Q: How does this starting nanobody sit on its target, a bacterial THUMP domain-containing protein?

Nanobody: QVQLVESGGGLVQAEGSLRLSCLVSGDIPYIPALGWYRQAPGKQREFVARIIRGGITEYADSVRGRFTISKDNSKKTLYLQMGSLQPEDTAVYYCRLLWGTIYWGQGTQVTVSS

Target: MKVEDPIGFLETIHNLVTEDPHLLHILSRVVPATKTFDFKTADEFEENVTKAVLSWLPKIADRSFHVRMHRRGLKTQLSSQIEEHLLDEELLRALEENGKSGEITFEDPDAIISVETVGERAGLSLWTRDDLRRYPFLGMD

A model of the two together, with the target as the first chain:
């Protein structure tokens, strides 16, 4: 889901959950996308998603992070596990190439790069530790 | 500059075997995610097998149990051992590398006669 104001959208959800905490059990996964693209093949997906995550390299430099992918659809040409590993590897390679460090971690990372696919459309977002603390529903699986 | 060169294709009878090789040349300190794809005439290029960091492998359902992917980091070479070949496996097989961008080899023809 792409929104024009991702932070404003998240603040609306935050306020709703603050007023009624039971909404967390209903809002199981709400992740706005800040970048989107269409693809027809796994090759198109991997080329476009790699360019997109590499554009965030300065925001993850010298930090802990991981790529989290969620896909939907009966027919899928992608494996979330394989694509997550490919993107983590590309990010680590790019950091090393730029003289920076980084660490892949799944527990309490400094940042999460979220990749969502529905059919032939992908949406991406990057969330920092401050984002995850204010909007804990971003970290829910 | 990175280049991928496939070899080992050819004509083989059904139920036969072939081993494809992909030599990675260029200034790469290690071989990251590598895979094999194939394209039959009139069809889209499709995934066959890949191997990534840590030795994790993935296979398309159509080749699982018949094909084995492996790599030799010292020789910078990716292999695809293809067994129990069928006419449906006839295609141009491509080696693919993700290293900052996607690199493709020129492809090697595999033809399985019935």
């Amino acid at each position: 889901m792409k929104v024009e104001d991702p932070i404003g959208f998240l603040e609306t959800i935050h306020n709703l959950v603050t007023e009624d905490p039971h909404l967390l059990h209903i809002l199981s996964r709400v992740v706005p996308a800040t970048k989107t693209f269409d693809f027809k093949t796994a090759d198109e997906f991997e080329e476009n998603v790699t360019k997109a995550v590499l554009s965030w390299l300065p925001k993850i430099a010298d930090r802990s992070f991981h790529v989290r992918m969620h896909r939907r659809g009966l027919k899928t040409q992608l494996s979330s596990q394989i694509e997550e590993h490919l993107l983590d590897e590309e990010l680590l390679r790019a950091l090393e190439e730029n003289g920076k460090s980084g660490e892949i971690t799944f527990e309490d990372p400094d940042a999460i790069i979220s990749v969502e696919t529905v059919g032939e459309r992908a949406g991406l977002s990057l969330w920092t530790r401050d984002d995850l603390r204010r909007y804990p529903f971003l970290g829910m699986d | 500059q990175v280049q991928l060169v496939e070899s080992g294709g050819g004509l083989v009878q059904a139920e036969g075997s072939l081993r494809l090789s992909c030599l990675v040349s260029g200034d790469i300190p290690y071989i990251p995610a590598l895979g094999w794809y194939r394209q039959a005439p009139g069809k889209q290029r499709e995934f066959v097998a890949r191997i990534i960091r840590g030795g994790i492998t993935e296979y398309a359902d159509s080749v699982r149990g018949r094909f084995t992917i492996s790599k030799d980091n010292s020789k910078k070479t990716l292999y695809l051992q293809m067994g129990s070949l069928q006419p449906e496996d006839t295609a141009v097989y491509y080696c693919r590398l993700l290293w900052g961008t996607i690199y493709w080899g020129q492809g090697t023809q595999v033809t399985v006669s019935s």

A: It has no reliably predicted position on the target. All structures and binding effects here are computed, not measured. Residues are numbered sequentially along each chain, without an antibody scheme.

Q: What does R53H+L98V do to the binder?

A: R53 lies in CDR2 and L98 in CDR3, neither with assignable contacts. Predicted binding is weaker, so the start remains the current lead. The variant has no dependable placement either, leaving the decline unexplained.

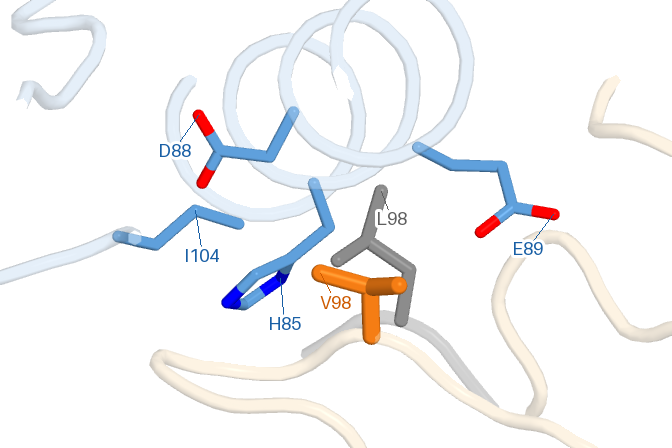
L98V near target H85, D88 and E89, with the old binder laid onto the new pose, the old side chain gray, the new one orange and target residues blue. Throughout, dashed lines are the polar contacts of just the one model drawn; some don't hold up in repeat predictions, and the text doesn't count them.

Q: What about L34M+G54S+W99R?

A: These fall in CDR1, CDR2 and CDR3 respectively, again with no known contacts beforehand. The combination is computed to be favorable and becomes the current lead. A defined pose emerges: binder S54 hydrogen-bonds to target E89 through backbone and side chain, while binder R99 forms a salt bridge with target E97 and rests against the like-charged R93. Binder M34 makes no consistent contact. The polar additions plausibly suit this acidic surface, though no single mutation can be credited.

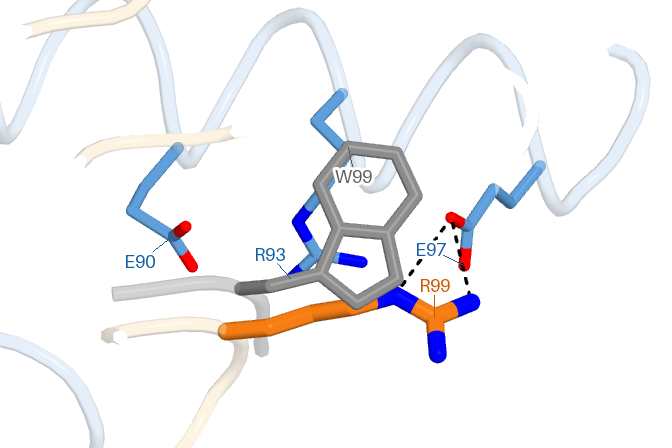
W99R beside target E90, R93 and E97.

Q: How does Y30F+A33P+I102W fare?

A: In CDR1, Y30 grazes target R93 and E96, and A33 lies against target L86. In CDR3, I102 meets target D43 and E47. This variant is expected to be a far weaker binder, and its placement becomes uncertain. Proline may distort the loop, or tryptophan may crowd the interface.

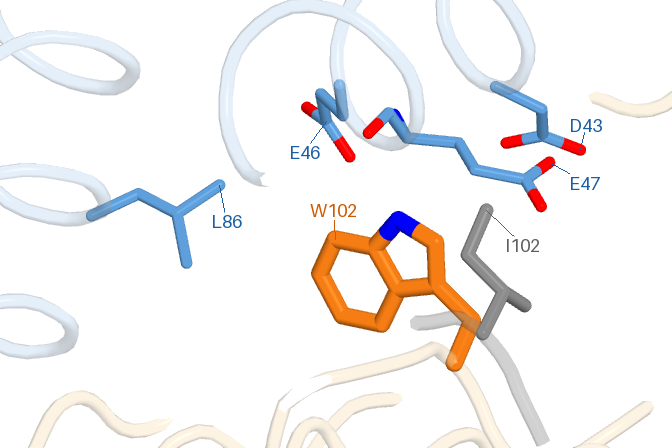
I102W with target D43, E46, E47 and L86.

Q: And R99E alone?

A: Binder R99 pairs with target E97 and leans on R93. Reversing its charge is computed to be strongly unfavorable, and no clear pose remains. Glutamate might complement target R93, but repulsion from neighboring E90 and E97 probably dominates.

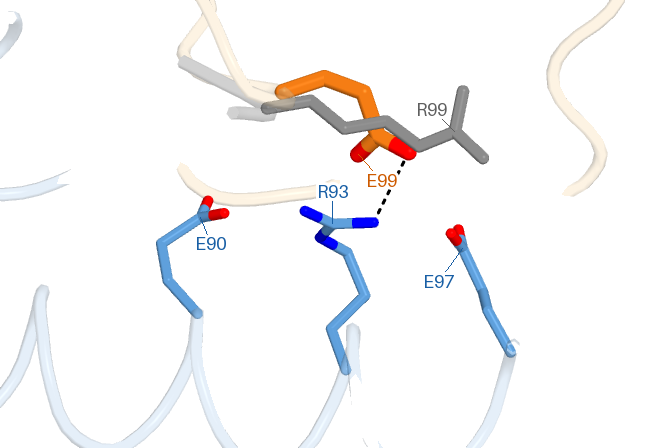
R99E near target E90, R93 and E97.

Q: What happens with R99I?

A: This replaces the same arginine, between target R93 and E97, with a neutral, branched side chain. Predicted binding is essentially unchanged, and the current lead keeps R99. Isoleucine still touches target R93, so losing the salt bridge may be offset by relieving the repulsion between arginines.

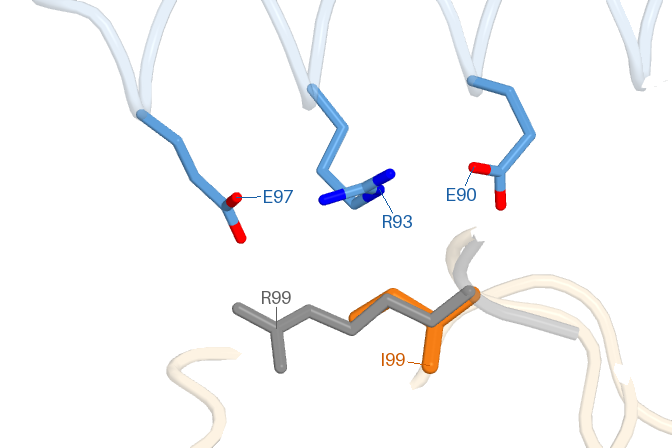
R99I alongside target E90, R93 and E97.

Q: What is the effect of R53K?

A: Binder R53 lies against target E89, makes a backbone hydrogen bond to it, and forms a salt bridge with target E96. The mutation is computed to be about neutral, so R53 stays. Lysine keeps only the backbone bond, suggesting that this particular salt bridge adds little, at least while the positive charge remains.

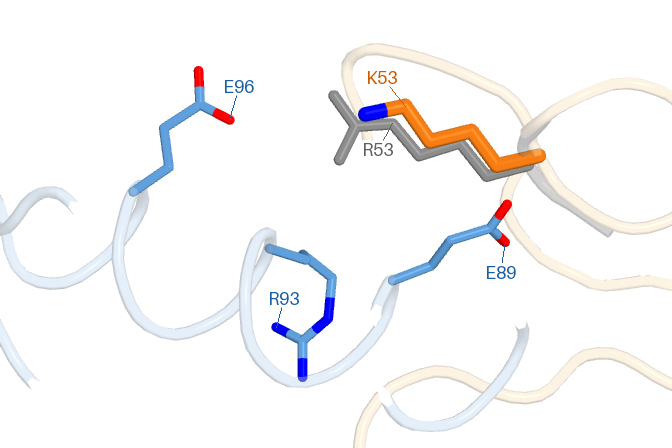
R53K with target E89, R93 and E96.

Q: How about R50T+R96E+R99K?

A: All three binder arginines form salt bridges: R50 in CDR2 with target E46 and E83, R96 in CDR3 with target D43 and E46, and R99 with target E97. R50 also touches target I82. Predicted binding is much weaker, with no trustworthy pose. Removing one positive charge and reversing another beside an acidic cluster is the likely cause, although the mutations are not separated.

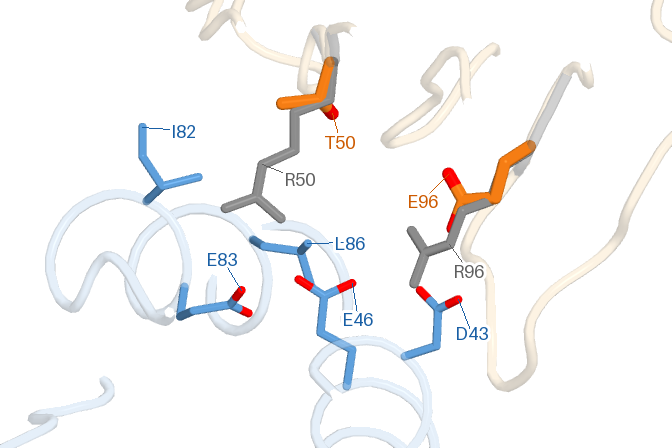
R50T+R96E laid onto the earlier design's pose, near target D43, E46, I82 and E83.

Q: What does I52L do?

A: I52, in CDR2, sits against target H85 and E89. The variant is expected to be a much stronger binder and becomes the current lead. Leucine keeps both contacts and also reaches target L86, which binder A33 no longer touches. The two side chains are equal in size, so moving the branch outward probably gives a better fit against this hydrophobic spot.

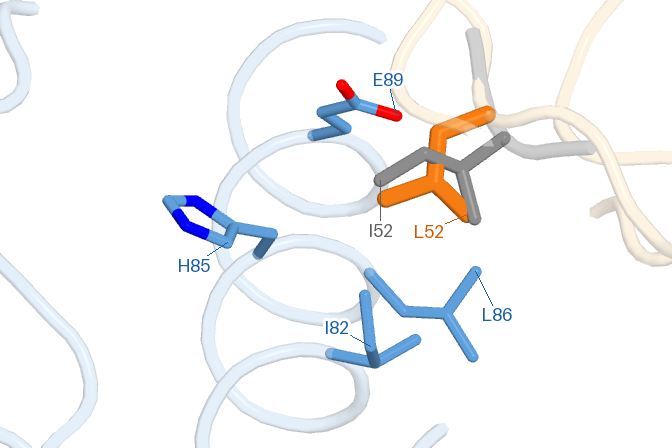
I52L among target I82, H85, L86 and E89.

Q: And G100F?

A: G100, in CDR3, hydrogen-bonds through its backbone to target E90. Phenylalanine here is computed to be highly unfavorable, and the binder can no longer be placed reliably. The ring may lack room, or the loop may need a backbone shape that glycine adopts more easily.

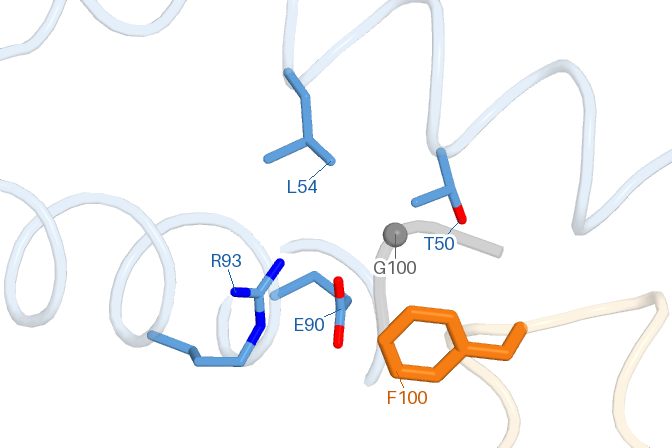
G100F laid onto the earlier design's pose, with target T50, L54, E90 and R93.

Q: What comes of S54F+R96Q?

A: Binder S54 hydrogen-bonds to target E89, and binder R96 bridges target D43 and E46. Predicted binding is far weaker, and the pose is unresolved. Phenylalanine has no hydroxyl and glutamine no charge, so either loss could be responsible.

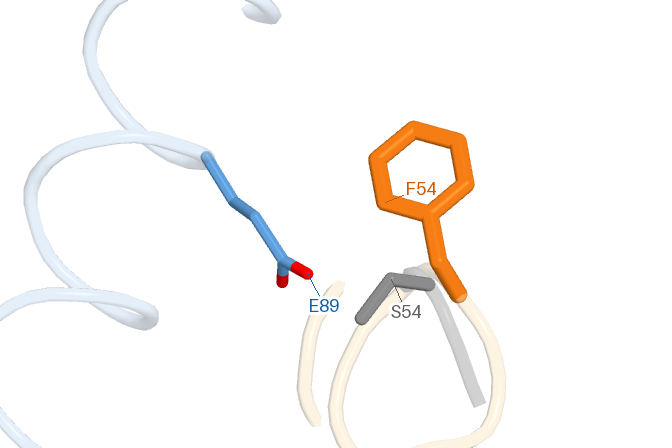
S54F laid onto the earlier design's pose, beside target E89.

Q: How does S54R+L98I compare with the current lead?

A: There, S54 bonds to target E89 and L98 rests on target L86. The pair is computed to be very unfavorable. Binder R54 keeps only the backbone bond, while I98 touches target L86 and E90. Elsewhere, binder F47 and E58 meet target L78, E58 bonds to the backbone of target S79, and binder I102 leaves target D43. These new contacts may reflect a shifted fit that fails to repay the lost serine bond, though the isoleucine could also be at fault.

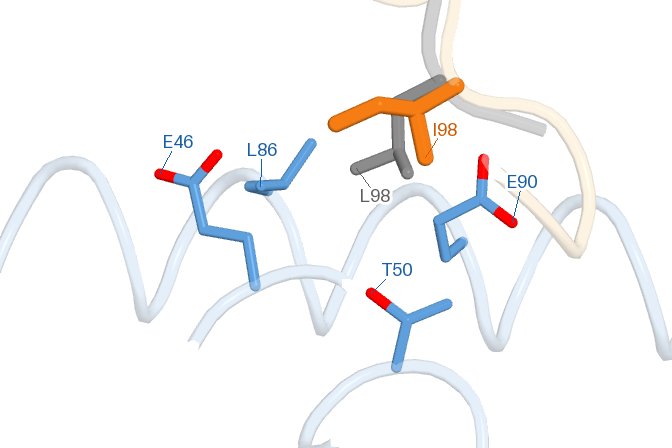
L98I with target E46, T50, L86 and E90.

Q: What about P29S+R99Y+T101R?

A: P29, in CDR1, just brushes target E97. In CDR3, R99 contacts target R93 and E97, and T101 hydrogen-bonds to target E47. The variant is expected to be a weaker binder. Its Y99 touches target R93 and hydrogen-bonds to E97 and, by backbone, E90. Its R101 forms a salt bridge with target E47, P32 reaches target E89 and E90, and S29 has no lasting contact. However, binder L52 loses its packing against target E89, and R53 and S54 lose their backbone bonds to it. Loosening CDR2 may outweigh the gains.

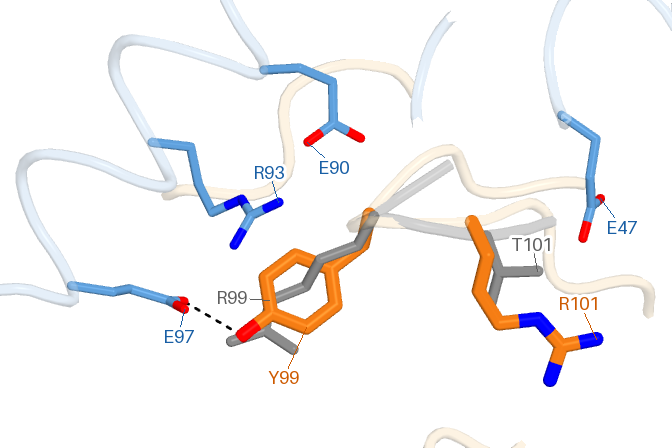
R99Y+T101R near target E47, E90, R93 and E97.

Q: And L52Y+R99S?

A: Binder L52 nestles against target H85, L86 and E89, while R99 engages target R93 and E97. Predicted binding comes out much weaker. Tyrosine keeps leucine's partners, but serine makes no stable contact. Binder R50 also loses its bridge to target E83, and R53 its backbone bond to target E89. The larger ring may displace CDR2, with the shortened residue 99 possibly adding to the cost.

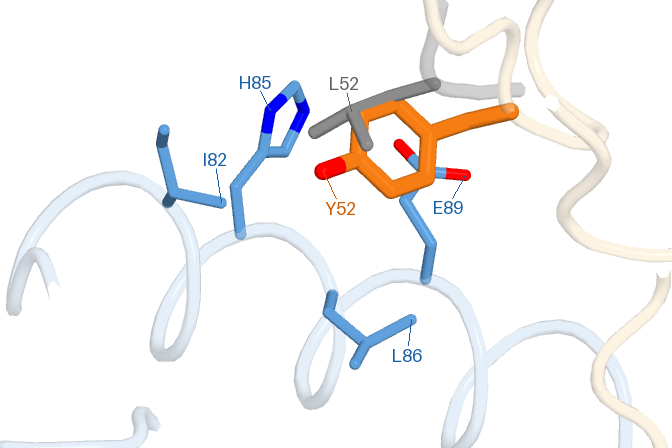
L52Y among target I82, H85, L86 and E89.

Q: What does Y30R+T57I change?

A: In the current lead, neither Y30 in CDR1 nor T57 in CDR2 touches the target consistently. The pair is computed to be favorable, making this variant the current lead. Neither new residue holds a contact, although binder R53 now lies against target R93. Direct contacts do not explain the gain; added positive charge or altered loop shape might contribute.

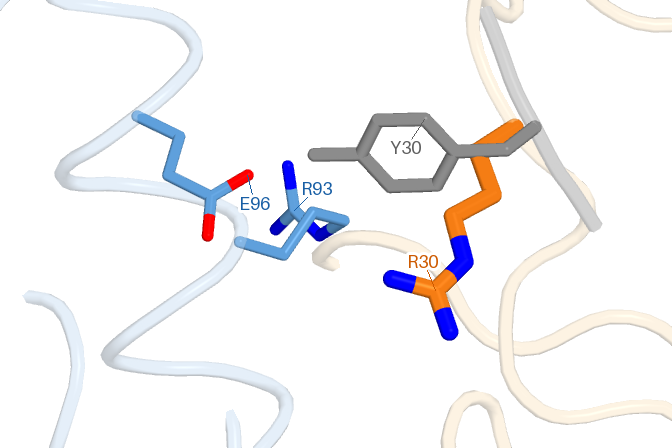
Y30R with target R93 and E96.

Q: How does P29F+L98G turn out?

A: Binder P29 skims target E97, and L98 now fits against target T50, L86 and E90. This variant is expected to be a far weaker binder and has no settled pose. Glycine probably leaves a gap and loosens CDR3, though replacing the proline may matter too.

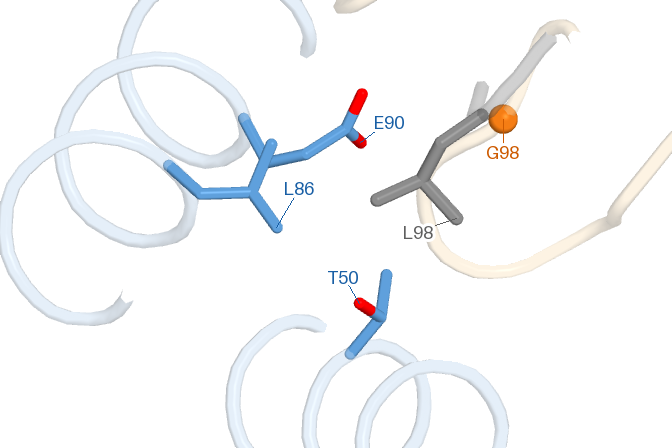
L98G laid onto the earlier design's pose, near target T50, L86 and E90.

Q: Which design is best overall?

A: The one carrying Y30R+L34M+I52L+G54S+T57I+W99R. Its predicted binding is much stronger than the start's, and its interface is confidently modelled.

Its sequence: QVQLVESGGGLVQAEGSLRLSCLVSGDIPRIPAMGWYRQAPGKQREFVARILRSGIIEYADSVRGRFTISKDNSKKTLYLQMGSLQPEDTAVYYCRLLRGTIYWGQGTQVTVSS

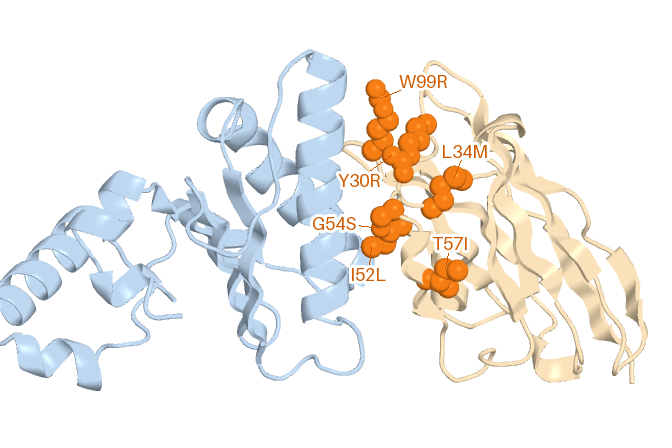
The whole final complex, with the target pale blue, the binder pale orange and side chains that differ from the start as orange spheres.

Q: What does this target want from a binder?

A: The predictions favor positive charges and hydrogen-bond donors facing its acidic helices, presented by CDR2 and CDR3. Binder R50 and R96 pair with the target's D43, E46 and E83 cluster. Binder S54 and the R53 backbone hold target E89, the G100 backbone holds target E90, and T101 and I102 engage target E47. Amid these polar contacts, binder leucines 52 and 98 cover target L86, with leucine at 52 the clearest single gain.

There is some latitude, since binder position 53 accepts lysine and 99 accepts isoleucine. The predictions argue against glutamate at 99 and phenylalanine at 100. Less certainly, because those mutations come in combinations, they also disfavor removing the arginines at 50 and 96, putting bulky residues at 52, 54 or 102, and stripping the side chain from 98.